Mutating a minibinder against a Cedecea helix-turn-helix protein

The target was a helix-turn-helix domain-containing protein from an uncultured Cedecea species, possibly just one domain of it. All structures here were predicted, and every change in binding was judged by a computational model rather than measured.

Target sequence: MNDRQIIDDRLNMLMSSYFKSKRLERGLTGKQMGKLLCVSQQQISRYERGETVIPLSFMVFFLNSYAFNLNDFFDYISNGIAARYNLEVDDDYPCLNTGLPPYARM

Starting binder, 92 residues: DEEEIERIAEEALEALSSGDSKKIASPMSAFRSMGSNIEELIRAMLRRLKAKIEVALSSGEFFDDSVDDEFYSALAFVDEQHYRESKERRAR

The predicted pose of the binder on its target:
């Protein structure tokens, strides 16, 4: 298992949540987002459920295209990583062992 | 000092991008000699990645796959170091 696979589960929750939240903030549908990124709306749904890794280039292009603050994104990621260890309560905070729910495979 | 943490962050990113896991030992040894906390290294590495992205955006370039790989490899490393340091503090 490579390092990218291990991180995909943990970071996908952060990335997916941010991606979906910002899409909804601008009132964009999954179809409109797919048109922006040249992918299907089904692929947008997979990104937002954390089933596939969102390319960093797609995230940055979307954020820049809709005048979101890139500093806010990097702060969000930094804080999400740090928050995993601020609770001291244990290992069940980050991405939780329950993880994201499975989805119907395409 | 700030110049040193920035140099260490750059070396760490280069080591992670190289695929040679032995290269990380040198910048991590220098980091530990400074006595700084791991959060300072995390933020310095993320600052450097953000700067690379901003340069690419200002020049109108798109990222290639190596930038994506560098980003995710750096975050994986930082996340693991942060977790390990937290556990070591509690075990004392």

The binder sat against the target through its third and fourth helices and the loop between them. From helix 3, L46 touched target S78, K50 hydrogen-bonded to target N71, I53 met target L56 and F74, and L57 met target V60. Loop residue F63 covered target S57 and V60. In helix 4, D68 and Y72 hydrogen-bonded to the target backbone at I54, L56 and S57, D69 paired with target R4, and F71 rested on target L56 and F74. Farther along, binder D79, H82 and Y83 gathered around target Y85.

Each step mutated the parent, meaning the best design so far.

Step 1. L57F/D79P had a neutral predicted effect, and the parent stayed. In helix 3, F57 touched target N64 instead of V60. In helix 4, proline replaced the aspartate's hydrogen bond to target Y85 with simple packing. The binder shifted, bringing its L46 onto target F74 and taking its H82 off target Y85, so gains and losses may have cancelled.

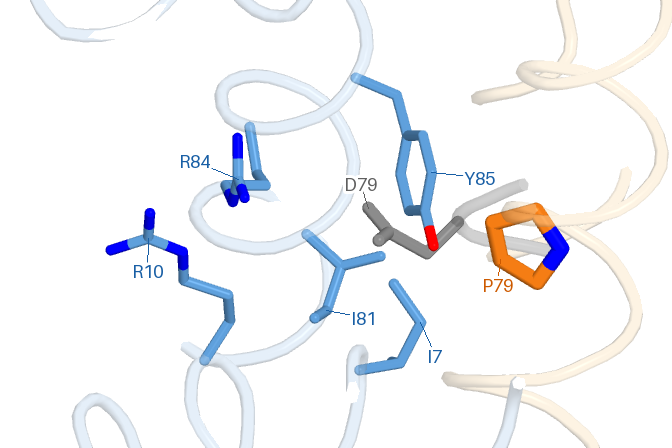
Binder D79P beside target I7, R10, I81, R84 and Y85, with the old side chain gray, the new one orange and target residues blue. Here and below, any dashes link polar atoms that lie close in one sampled model; only those that persist from model to model count as bonds in the text.

Step 2. For R43Q/F71G, the predicted effect was strongly negative, and the model could not place the binder reliably. R43 in helix 3 had only grazed target S78 and N79, whereas F71 had lain against target L56 and F74. Glycine removes that ring and destabilizes helices, making it the likelier culprit, though neither mutation was tested alone.

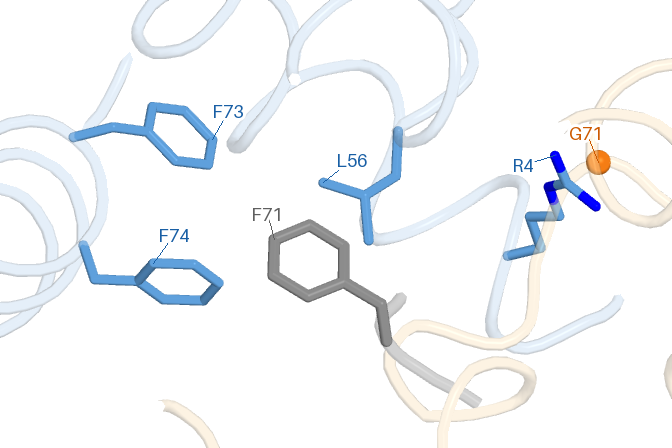
Binder F71G, laid onto the earlier design's pose, with target R4, L56, F73 and F74.

Step 3. The predicted effect of F71I/D79Q was negative, again with no trustworthy pose. Isoleucine is hydrophobic but short and branched, and may not cover target L56 and F74 as a ring does. Glutamine removed the charge from the binder residue that had hydrogen-bonded to target Y85.

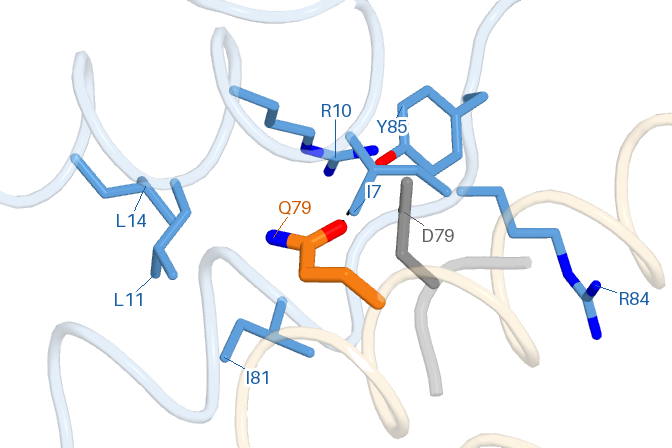
Binder D79Q among target R10, L11, I81, R84 and Y85.

Step 4. F63K/F71M also came out negative in the prediction, and its placement was uncertain. A charged lysine replaced the loop ring covering target S57 and V60, while flexible methionine replaced the ring on target L56 and F74. Either could have weakened the hydrophobic packing.

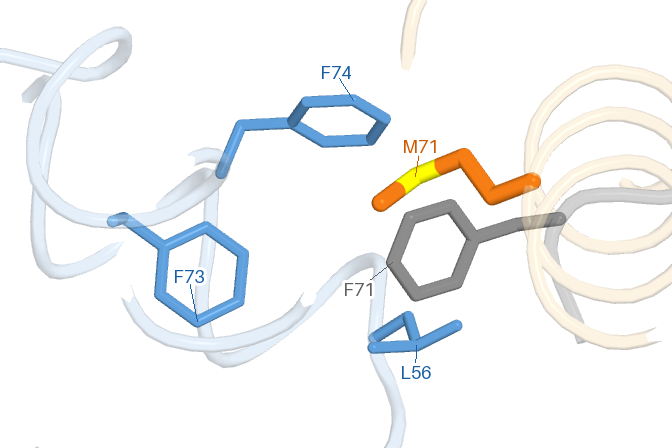
Binder F71M near target L56, F73 and F74.

Step 5. K50R/R90G made no appreciable predicted difference and was not kept. Arginine preserved the lysine's packing against target N71 and F74 but lost the hydrogen bond to N71, suggesting that this bond was dispensable here. Position 90, near the binder's end, made no lasting contact in either form.

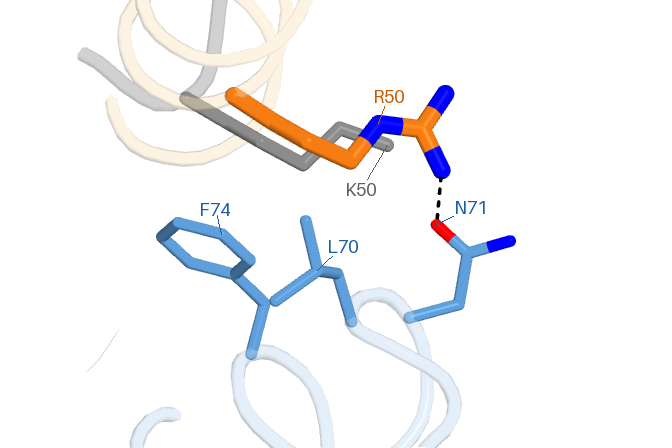
Binder K50R with target L70, N71 and F74.

Step 6. With L46H/D68Y, the predicted effect was sharply negative, and no dependable pose emerged. Histidine put a polar ring where leucine had touched target S78. D68 had hydrogen-bonded to the backbone of target L56 and S57, at the start of a helix. A carboxylate suits the exposed backbone amides at such sites, and bulky tyrosine probably could not take its place.

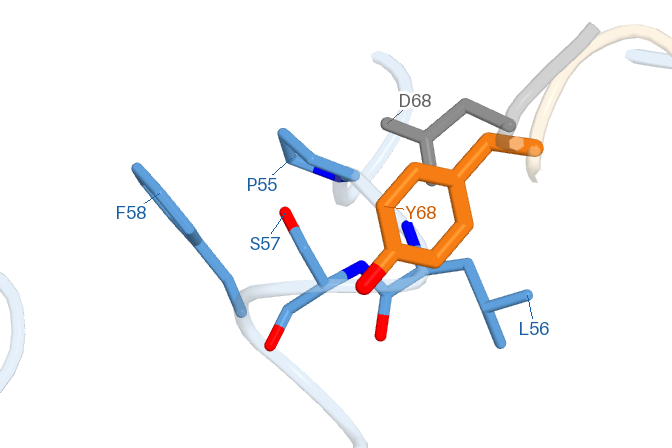
Binder D68Y, laid onto the earlier design's pose, with target P55, L56, S57 and F58.

Step 7. L57E/F71L had a negative predicted effect and left the binding geometry unresolved. Glutamate introduced charge where leucine had met hydrophobic target V60, and leucine at binder position 71 offered less surface for target L56 and F74. Every replacement of F71 had fared poorly, pointing to a need for the ring, although each came with a second mutation.

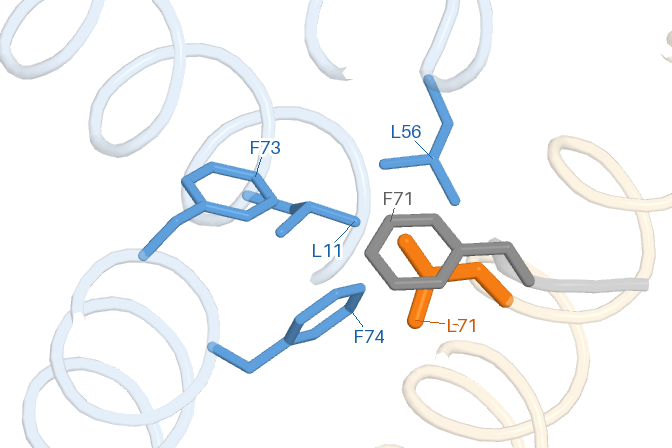
Binder F71L beside target L11, L56, F73 and F74.

Step 8. The prediction for F62V/Y83H was essentially unchanged, so the parent remained. Loop position 62 held no persistent contact before or after. Histidine gave up the tyrosine's contact with target Y85, but the binder moved and its I38 reached that ring, perhaps compensating.

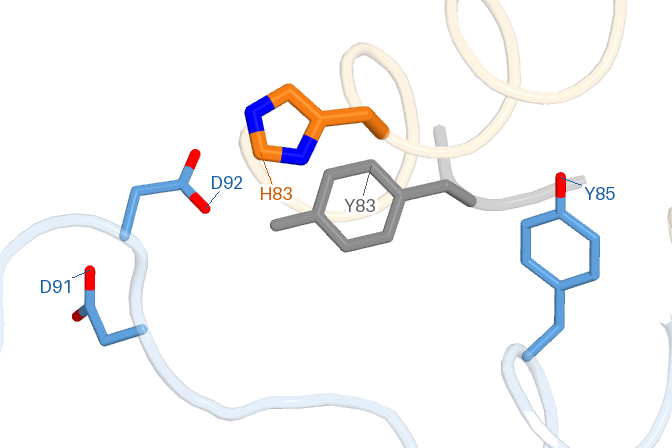
Binder Y83H with target Y85, D91 and D92.

Step 9. D68E/Y83D was likewise predicted to be neutral and was set aside. Glutamate kept the hydrogen bonds to the backbone of target L56 and S57 and added a salt bridge to target R4, consistent with this site suiting a carboxylate. In the shifted pose, binder V78 reached target I81, while binder positions 79 and 83 lost their hydrogen bond and packing, respectively, with target Y85.

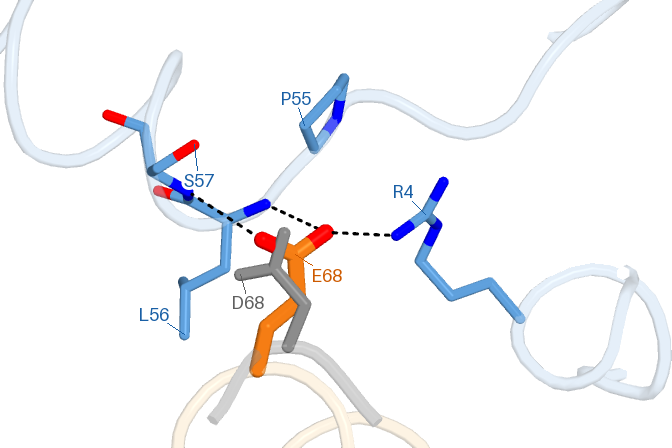
Binder D68E with target R4, P55, L56 and S57.

Step 10. L46I/A74F had a positive predicted effect and became the parent. Binder residue 46 moved from target S78 to target F74, a better match for a hydrophobic side chain. Elsewhere in helix 3, L49 gained target F74, I53 gained target L70, and L57 gained target N64. The binder's own new F74, in helix 4, made no sustained target contact. The pair may have seated helix 3 more snugly.

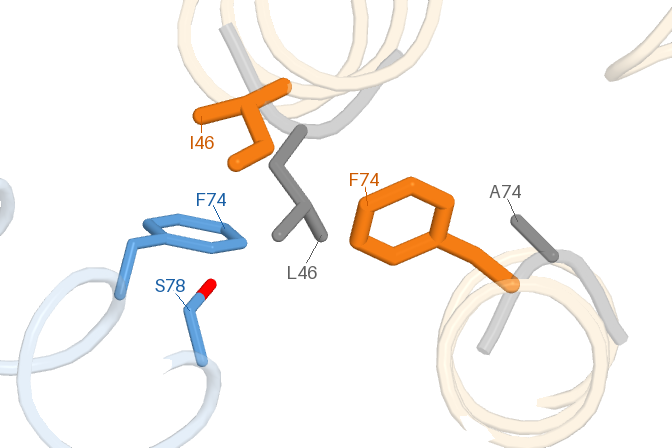
Binder L46I/A74F with target F74 and S78.

Step 11. For F63V/E80M, the predicted effect was positive, and both mutations were carried forward. Valine kept only target S57, where the loop phenylalanine had also touched target L56 and V60. Position 80 in helix 4 had no stable contact as either residue. Binder R89 gained a hydrogen bond to the backbone of target Y85, but the contacts explain this result poorly.

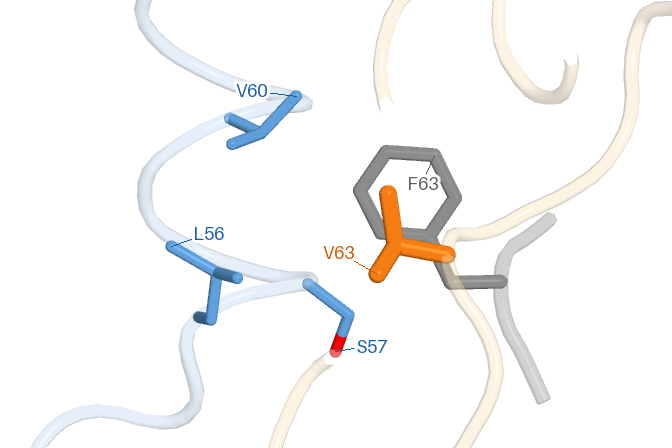
Binder F63V near target L56, S57 and V60.

Step 12. E54K/Y83D produced a large negative predicted effect. Position 54 in helix 3, previously free of the target, now hydrogen-bonded to target N71, while binder K50 lost that bond and binder L49 left target F74. Y83 had by now been nestled against target Y85, D92 and Y93, and aspartate traded this for a salt bridge to target R84. Y83D may have cost more than in step 9 because there was more packing to lose.

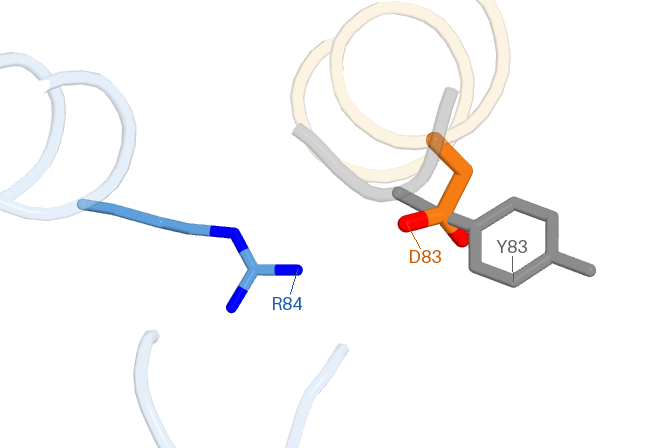
Binder Y83D with target R84, the old binder laid onto the new pose.

Step 13. A76I/H82Y, both in helix 4, left the prediction about level and was not adopted. Residue 76 only brushed target L11, with isoleucine also skimming target R4. Tyrosine met the same target I81, A82 and Y85 as histidine, so either ring seemed to fit. A shift added packing for binder K50 and V63 but broke binder R89's backbone hydrogen bond.

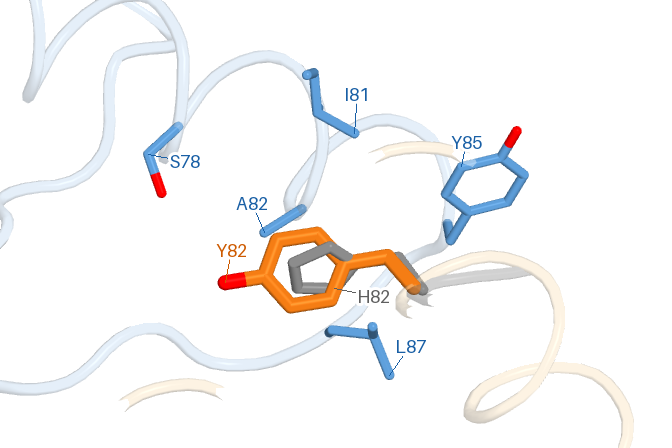
Binder H82Y with target S78, I81, A82, Y85 and L87.

Step 14. The predicted effect of D69R/R90K was positive, making it the new parent. D69 no longer held its original salt bridge, and arginine found no regular partner either. K90 hydrogen-bonded to the backbone of target V89, which R90 had scarcely reached. Binder V63 also gained target L56 and V60, and binder K50 settled against target N71, so the benefit may have been spread across the interface.

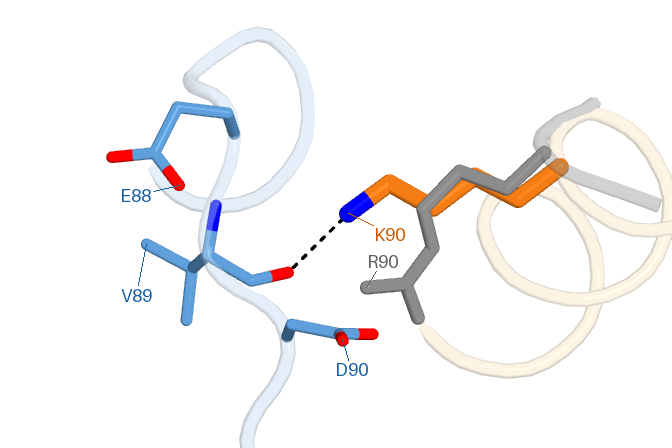
Binder R90K beside target E88, V89 and D90.

Step 15. D79K/S86E was strongly negative in its predicted effect. In this parent, D79 formed a salt bridge with target R10 and hydrogen-bonded to target Y85 and Y93, while binder S86 leaned on target Y85. The variant bound in a different pose, with K79 by target D8, L11 and N12, and E86 near the like-charged target D3. Reversing the charge facing target R10 plausibly broke up that polar network.

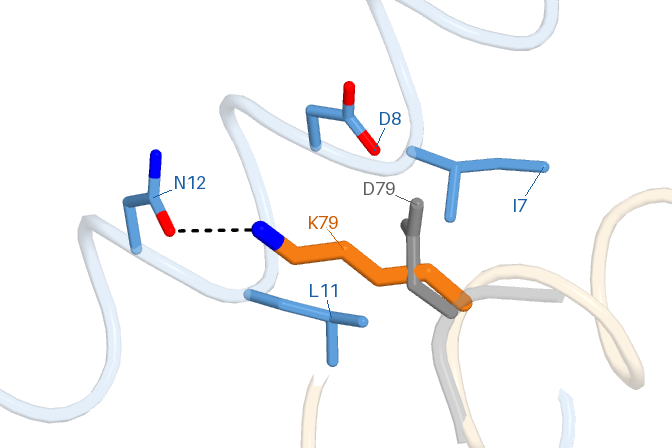
Binder D79K with target I7, D8, L11 and N12, the old binder laid onto the new pose.

Step 16. I42Q/Y83D had a heavily negative predicted effect. In helix 3, Q42 hydrogen-bonded to target Y85, where isoleucine had made no consistent contact. However, D83 hardly reached target R84, whereas tyrosine had fitted against target Y85, Y93 and L96. As the pose shifted, binder D79 lost target R10 and binder L49 lost target F74. As in step 12, removing a well-packed tyrosine probably contributed.

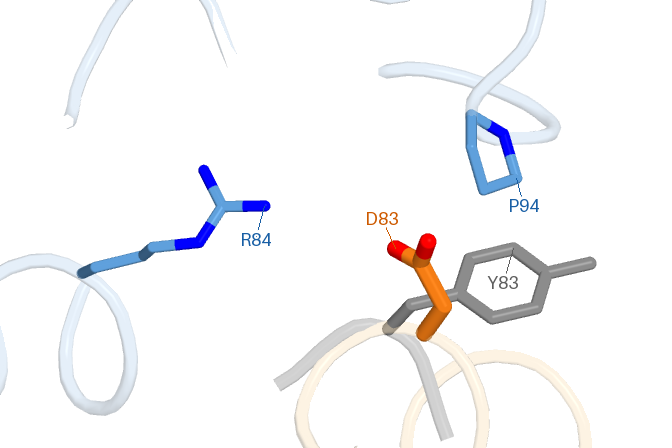
Binder Y83D with target R84 and P94, the old binder laid onto the new pose.

The best design came from step 14 and carried L46I/F63V/D69R/A74F/E80M/R90K. Its interface was modelled confidently, and its predicted binding was far better than the starting design's.

Final binder: DEEEIERIAEEALEALSSGDSKKIASPMSAFRSMGSNIEELIRAMIRRLKAKIEVALSSGEFVDDSVDREFYSFLAFVDMQHYRESKERKAR

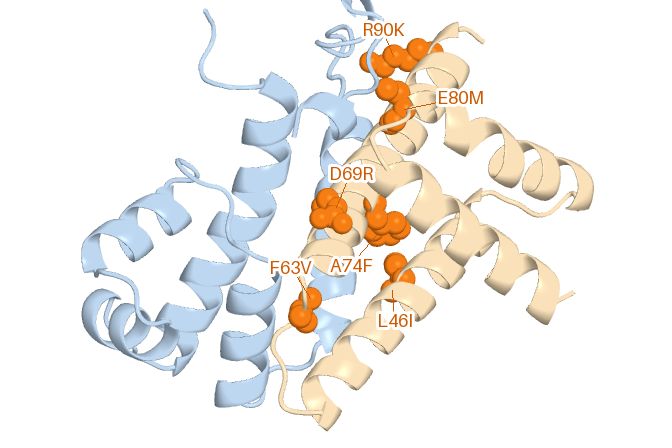
The final complex, with the target pale blue, the binder pale orange and side chains differing from the start as orange spheres.

For this target, the predictions favored hydrophobic cover over target L56, V60 and F74, supplied by binder I46, L49, I53, L57, V63 and especially the ring of F71. They favored a carboxylate at binder position 68 for the backbone around target L56, with binder Y72 bonding to the backbone of target I54. Lysine or arginine served at binder position 50, against target N71.

Around target Y85 and Y93, the favored binder had aspartate at 79 facing target R10, a ring at 82 and tyrosine at 83, with K90 reaching the backbone of target V89. Since mutations came in pairs, individual roles remain inferences. The predictions argued against replacing binder F71, putting charge at 57 or 63, combining histidine at 46 with tyrosine at 68, and, once the contacts around target Y93 had formed, placing lysine at 79 or aspartate at 83.